# Substitutions in a minibinder against a bacterial HD domain-containing protein

Target sequence: MDQHGMLGHIMDHCIEVAKVALFLSNELNKRGQKIDLNLVEASSLLHDLTKTLCLKTKEDHAKTGAVVLKALGYVRVGEVVGEHVHLSRERDPFVISEEEVVNYADKRVRHDRIVSLDERFIDLIDRYGKDARAQQRIESLRGETFTVEAKIFSVLGIDPDALEELIR

Starting binder: MSKEEILKMLLSVLKVILKAIKSTDDPEAKKNLREEFVNVMMLAKYVEGEEFLNDPEFQKLMKEVKKV

This is the structural model for those sequences.
Amino acid sequence: MDQHGMLGHIMDHCIEVAKVALFLSNELNKRGQKIDLNLVEASSLLHDLTKTLCLKTKEDHAKTGAVVLKALGYVRVGEVVGEHVHLSRERDPFVISEEEVVNYADKRVRHDRIVSLDERFIDLIDRYGKDARAQQRIESLRGETFTVEAKIFSVLGIDPDALEELIR
Amino acid sequence: MSKEEILKMLLSVLKVILKAIKSTDDPEAKKNLREEFVNVMMLAKYVEGEEFLNDPEFQKLMKEVKKV
Repeated sequence: MDQHGMLGHIMDHCIEVAKVALFLSNELNKRGQKIDLNLVEASSLLHDLTKTLCLKTKEDHAKTGAVVLKALGYVRVGEVVGEHVHLSRERDPFVISEEEVVNYADKRVRHDRIVSLDERFIDLIDRYGKDARAQQRIESLRGETFTVEAKIFSVLGIDPDALEELIR
Repeated sequence: MSKEEILKMLLSVLKVILKAIKSTDDPEAKKNLREEFVNVMMLAKYVEGEEFLNDPEFQKLMKEVKKV
């Protein structure tokens, strides 16, 4: 049953994202947040649902995955999946949402390994930053992600660099 | 949501993928959809463990996907 190549990478990635997101959600809930753990798990596992299909259709896989999940009646899962690349809404500075946790967790995982945001964004620029416009979009995303990191870890009271050790 | 709802959702996604396989004539698109079916199946196995493979609804879907 062990698959190598593209399918194995997507599955292992989504599972690792779920582990990170659930760890963060559990720790945040101990500190007064009210994150739906099963929503986080479902959304993390399915965040790349249409990624392979979108390679051919030129569609944004976050938006396409959200459409599929909402059409099936899973509106909240679709909303979280739809925001996993880019957070599109103004957020309460004192409340951490499922969208924020899943979006952040996805940026802390490269393939199936936990990495720093710096390492992740170096990888994203290498893979997707083929011109100045794409690089500017990735840099803007980087800034947003560091803001979310600061928000999460100010509540947790731990160093973001300790994340891998705490999950191991 | 509940663990049971997660599994129902994953089964619903598998059904949608199967319908797409049946309605697609492009061999490359069929291949990509079969890969997606396997990915979602493995995610469901991760959630419930080996018991997912014994689910009667999943077994029905598995028999159908093998025919296409």

All structures and binding effects described here are computed; none has been measured.

Step 1. Is it true that changing binder isoleucine 6 to methionine weakens predicted binding? Prediction: Yes, it does. Ile6, in the first helix, lies against target Asn38 and Ala42, whereas methionine keeps only Ala42. Binder Met1 gains target Tyr74 but loses Leu39 and Ala42, and binder Met9 also loses Ala42. The flexible replacement may unsettle its neighbours' packing in this sequence, and it is not kept.

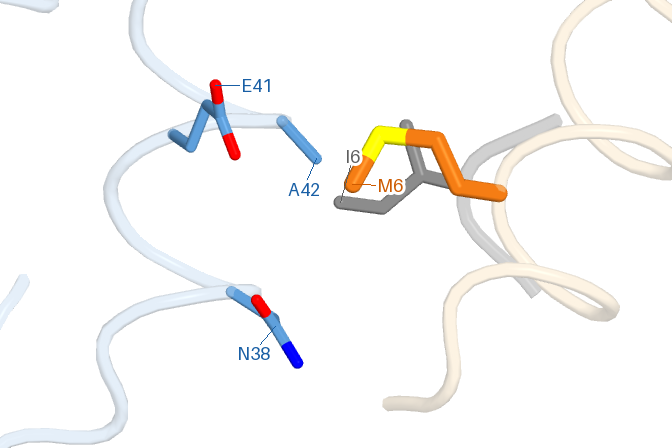
Isoleucine 6 to methionine beside target Asn38, Glu41 and Ala42, with the old side chain gray, the new one orange and target residues blue. Only one of the repeated predictions is pictured each time, with dashes for its possible hydrogen bonds; the text goes by what most predictions agree on, which may be fewer bonds.

Step 2. Does changing binder methionine 1 to asparagine help or harm modelled binding? Prediction: It harms it. Met1, in the terminal loop, packs against target Asn38, Leu39, Ala42 and Val77 and makes backbone hydrogen bonds to Asp36 and Asn38. Asparagine holds no lasting contact, and a new hydrogen bond from binder Ser2 to target Asn38 does not make up for it. A long nonpolar side chain probably anchors this end, so methionine stays.

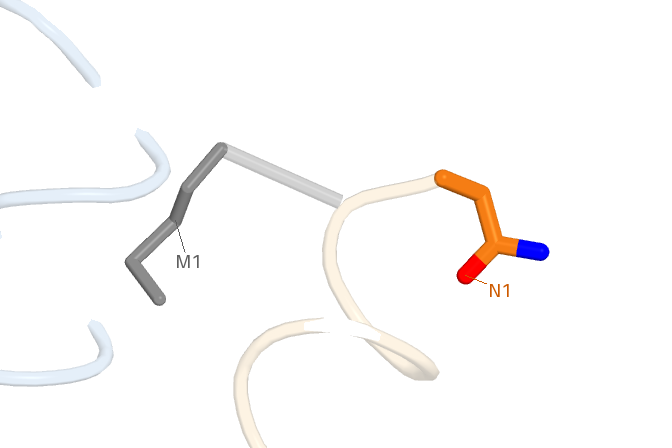
Methionine 1 to asparagine, with the old binder laid onto the new pose and no target residue near enough to draw.

Step 3. Is changing binder leucine 43 to glutamate expected to enhance binding? Prediction: No, it reduces binding. Both side chains reach from the second helix to target Leu45, but with glutamate, binder Tyr46 loses that same leucine and binder Asn39 loses target Leu7. A charge is probably costly against such a nonpolar surface. The parent sequence, the best design so far, is unchanged.

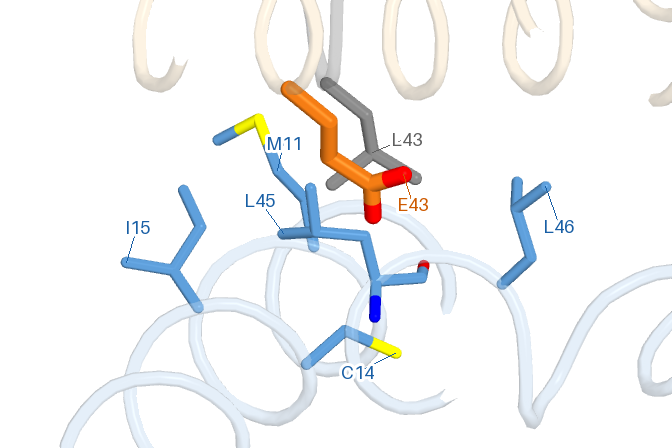
Leucine 43 to glutamate among target Met11, Cys14, Ile15, Leu45 and Leu46.

Step 4. Does changing binder serine 12 to aspartate make a better binder in the model? Prediction: Yes, it does. Ser12, in the first helix, touches target Leu72. Aspartate preserves that contact and adds packing and a hydrogen bond with target Tyr74, whose hydroxyl is a natural partner for a carboxylate. This likely explains the gain, although binder Tyr46 also picks up target Lys19 and binder Asn39 loses target Leu7. Asp12 enters the parent sequence.

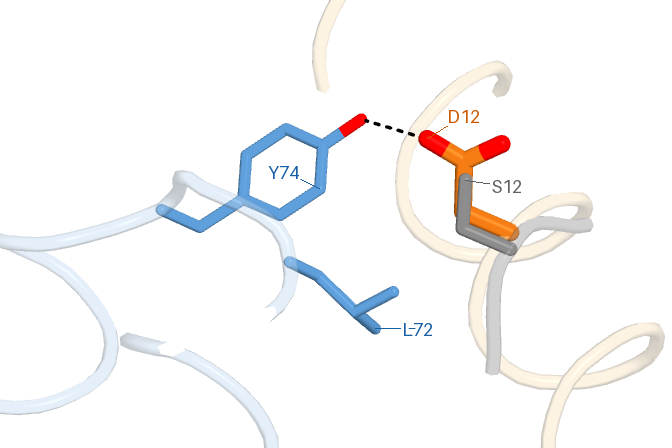
Serine 12 to aspartate beside target Leu72 and Tyr74.

Step 5. With binder aspartate 12 changed to glutamine, can the variant out-bind the parent sequence in the model? Prediction: No, it falls short. Glutamine still touches target Leu72 but gives up both the packing and the hydrogen bond with Tyr74, and binder Tyr46 leaves target Lys19. Although glutamine can form hydrogen bonds, it is longer and uncharged, which suggests that polarity alone is insufficient here. Asp12 remains.

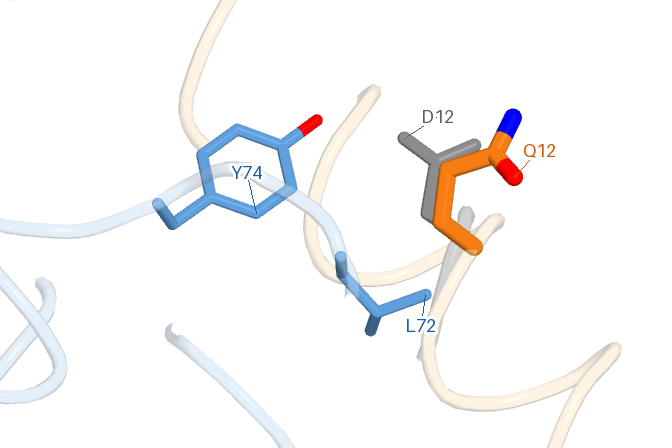
Aspartate 12 to glutamine beside target Leu72 and Tyr74.

Step 6. Should changing binder lysine 8 to arginine be considered a downgrade in predicted binding? Prediction: No, it is essentially a lateral move. Either side chain only grazes target Tyr74 from the first helix, and both carry a positive charge. Binder Tyr46 again loses target Lys19, so that contact seems to matter little by itself. Lys8 is retained.

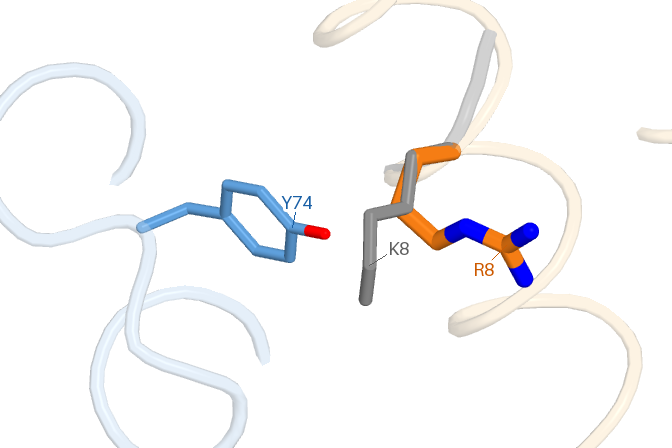
Lysine 8 to arginine near target Tyr74.

Step 7. Is it true that changing binder aspartate 12 to phenylalanine gives poorer computed binding? Prediction: Yes, far poorer. Aspartate packs against target Leu72 and Tyr74 and hydrogen-bonds to the latter. The variant cannot be placed reliably on the target, so its contacts offer no explanation. Phenylalanine cannot supply that hydrogen bond and may be too bulky, but this is conjecture. The parent sequence keeps aspartate.

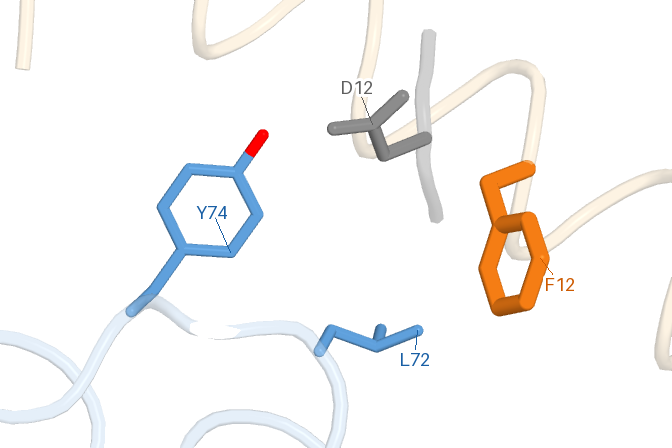
Aspartate 12 to phenylalanine with target Leu72 and Tyr74.

Step 8. Does changing binder isoleucine 6 to tyrosine help or harm predicted binding? Prediction: It harms it greatly. In this parent sequence, Ile6 rests on target Asn38 and Glu41. Tyrosine touches both and adds Ala42, while binder Met9 loses Ala42 and binder Tyr46 loses target Lys19. The ring may crowd a tight space, though the contacts alone hardly explain so large a drop. Ile6 stays.

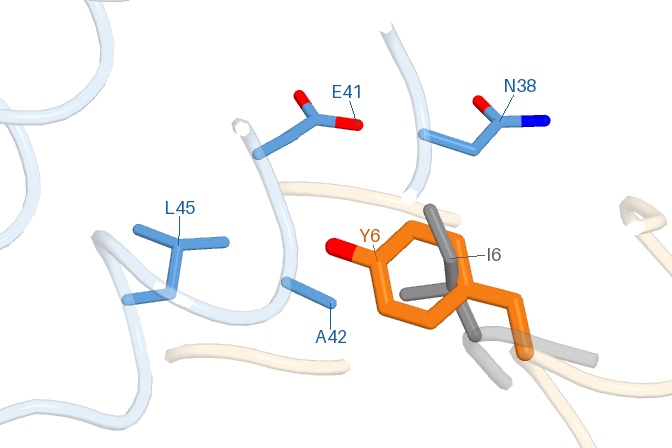
Isoleucine 6 to tyrosine beside target Asn38, Glu41, Ala42 and Leu45.

Step 9. Does changing binder methionine 9 to leucine enhance modelled binding? Prediction: Yes, it enhances binding. Met9 extends from the first helix to target Ala42, Leu46, Leu69, Tyr74 and Val77. Leucine drops Ala42 and Leu69 but keeps the rest, including the backbone hydrogen bond to Tyr74, and binder Lys3 gains target Asn38. A shorter reach is not an obvious advantage, but leucine is less flexible and may settle into this nonpolar pocket at lower cost. Leu9 is carried forward alongside Asp12.

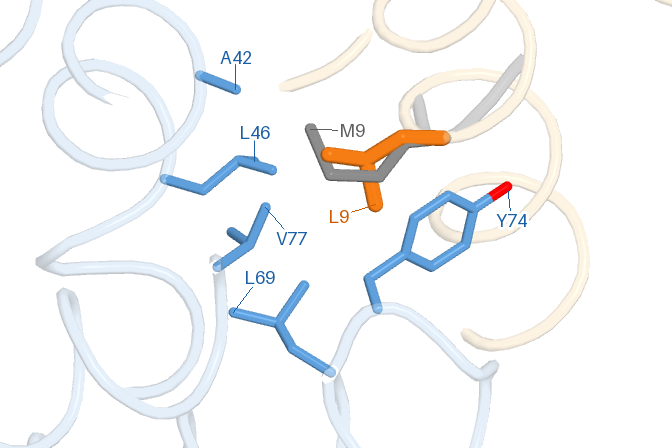
Methionine 9 to leucine among target Ala42, Leu46, Leu69, Tyr74 and Val77.

Step 10. Is changing binder leucine 10 to lysine expected to make a better binder? Prediction: No, a much worse one. Leu10, in the first helix, packs against target Leu46, whereas lysine finds no stable partner. Binder Val47 gains target Leu45, but binder Met1 loses target Asn38 and Ala42, and binder Lys3 loses Asn38. A charge at this nonpolar site probably loosens the nearby end of the binder too. The substitution is discarded.

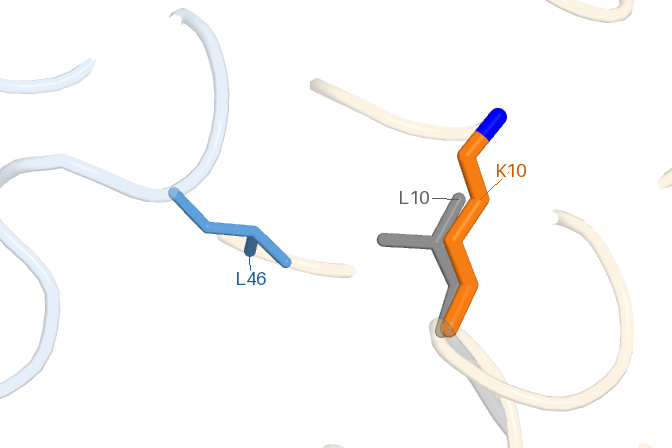
Leucine 10 to lysine near target Leu46.

Step 11. Can the variant with binder leucine 10 changed to phenylalanine out-bind the parent sequence in the model? Prediction: Yes, it can. The ring keeps leucine's contact with target Leu46 and extends to Leu45. Binder Val47 also gains target Glu41 and Leu45, while binder Asn32 loses target Thr52. Taken with the lysine result, this suggests a hydrophobic site with room for a larger side chain. Phe10 joins Leu9 and Asp12.

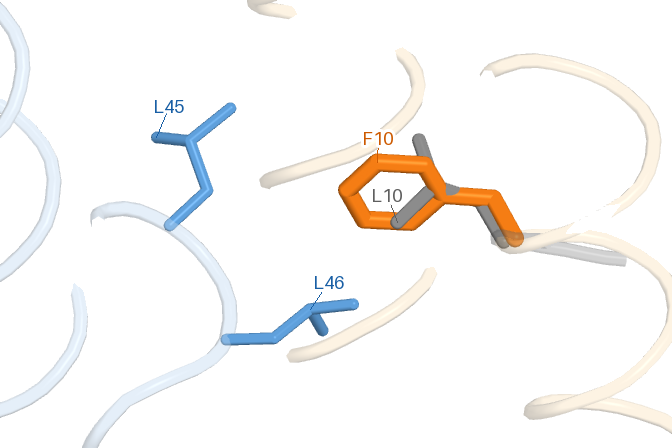
Leucine 10 to phenylalanine beside target Leu45 and Leu46.

Step 12. Does changing binder asparagine 32 to alanine count as a downgrade in predicted binding? Prediction: No, the two are about level. Asn32, in the second helix, now only brushes target Gln3 and Leu53. Alanine rests its methyl group on Leu53, but so small a contact apparently adds little. The parent sequence keeps Asn32.

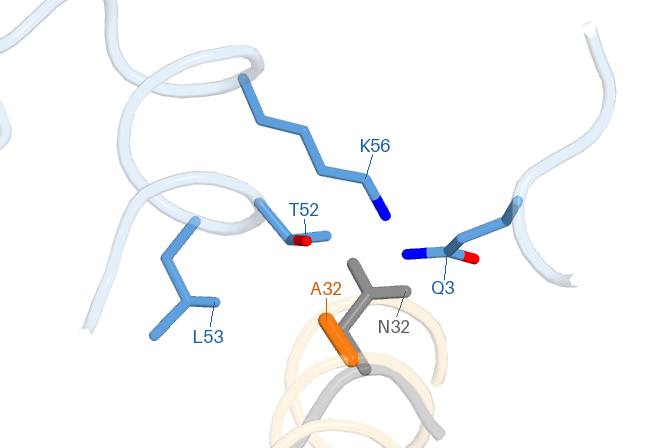
Asparagine 32 to alanine near target Gln3, Thr52, Leu53 and Lys56.

Step 13. Is it true that changing binder leucine 43 to asparagine lowers predicted binding? Prediction: Yes, and by a wide margin. Leu43 now packs against target Met11, Ile15 and Leu45. Asparagine keeps only Leu45, though it adds a hydrogen bond to that residue's backbone. The bond apparently cannot repay the lost nonpolar packing. As with glutamate, a polar group seems ill suited to this patch, and leucine stays.

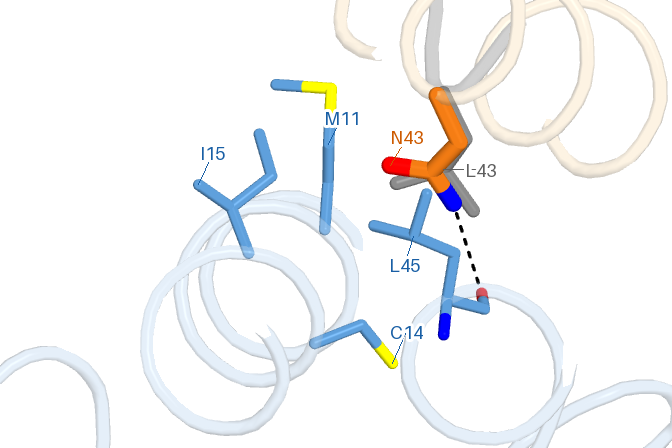
Leucine 43 to asparagine among target Met11, Cys14, Ile15 and Leu45.

Step 14. In the present parent sequence, does changing binder isoleucine 6 to methionine help or harm modelled binding? Prediction: Neither, really. Both residues pack only against target Asn38, and the neighbouring contacts that were lost in step 1 are undisturbed. Perhaps Leu9 and Phe10 now steady this region, but Asp12 has also arrived since then, and no variant separates their roles. A substitution's effect can depend on the surrounding sequence. Ile6 is retained.

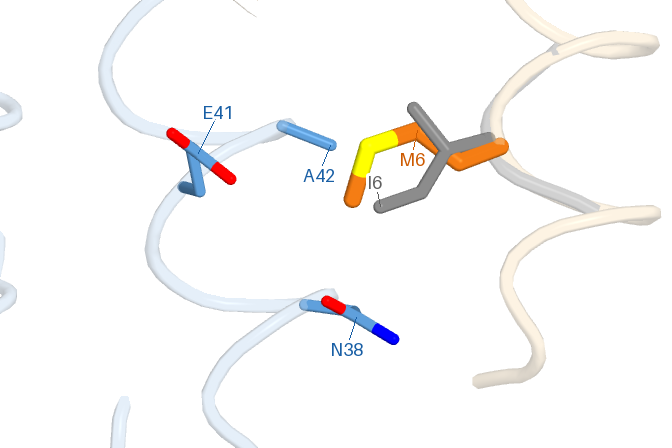
Isoleucine 6 to methionine beside target Asn38, Glu41 and Ala42.

Step 15. Does changing binder glutamate 28 to valine enhance computed binding? Prediction: No, binding is about the same. Glu28, in the second helix, forms a salt bridge with target Lys56, which valine hardly reaches. The charge pair probably contributes little, as is common where water competes for both partners. Glu28 remains.

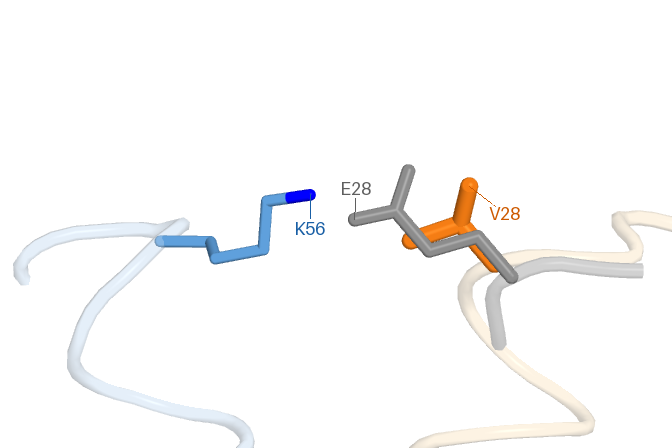
Glutamate 28 to valine near target Lys56.

Step 16. Does changing binder lysine 31 to glutamate make a better binder in the model? Prediction: No, it makes little difference. Neither residue at this second-helix position keeps a regular contact with the target, so the reversed charge seems to have nothing to act on. Neighbouring binder Asn32 gains packing against target Gln3, without evident benefit. The substitution is not kept.

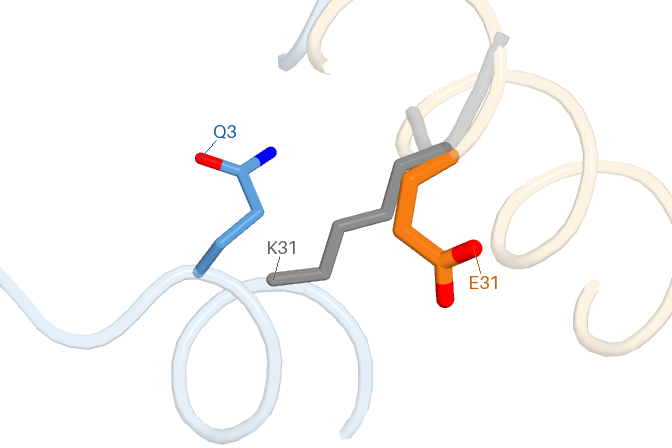
Lysine 31 to glutamate near target Gln3.

The best design overall is the one from step 11, combining serine 12 to aspartate, methionine 9 to leucine and leucine 10 to phenylalanine. It is predicted to bind far better than the starting binder, and its interface is modelled with confidence.

Final binder: MSKEEILKLFLDVLKVILKAIKSTDDPEAKKNLREEFVNVMMLAKYVEGEEFLNDPEFQKLMKEVKKV

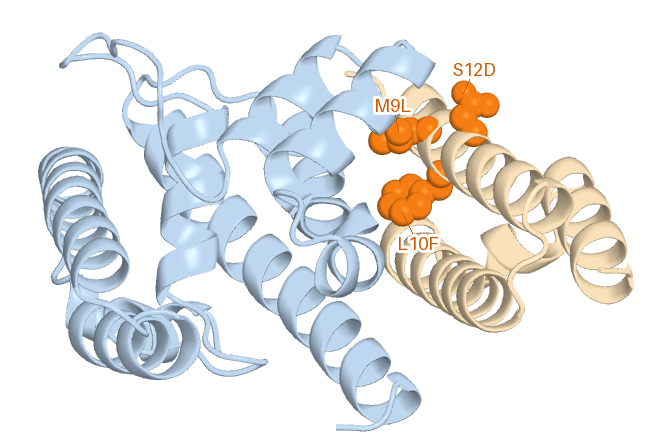
The final complex, with the target pale blue, the binder pale orange and the side chains that differ from the start as orange spheres.

Against this target, the predictions favor a largely nonpolar interface with a well-placed hydrogen-bonding partner for target Tyr74. At binder position 1, they favor methionine reaching target Leu39, Ala42 and Val77. Position 9 suits leucine against target Leu46, Tyr74 and Val77, position 10 suits phenylalanine across target Leu45 and Leu46, and position 43 suits leucine against target Met11, Ile15 and Leu45. At position 12, the short, charged aspartate does best of the residues tried. Binder Val13, Val16, Leu33, Met42, Tyr46 and Val47 add further packing, but their importance is untested.

The predictions disfavor the polar or charged replacements tried at binder positions 1, 10 and 43, and glutamine or phenylalanine at 12. Position 6 is best left as isoleucine, since tyrosine is strongly disfavored and methionine is at best neutral. Positions 8, 28, 31 and 32 each tolerate the substitution tried, so the modelled gains lie in the nonpolar contacts and the pairing with target Tyr74.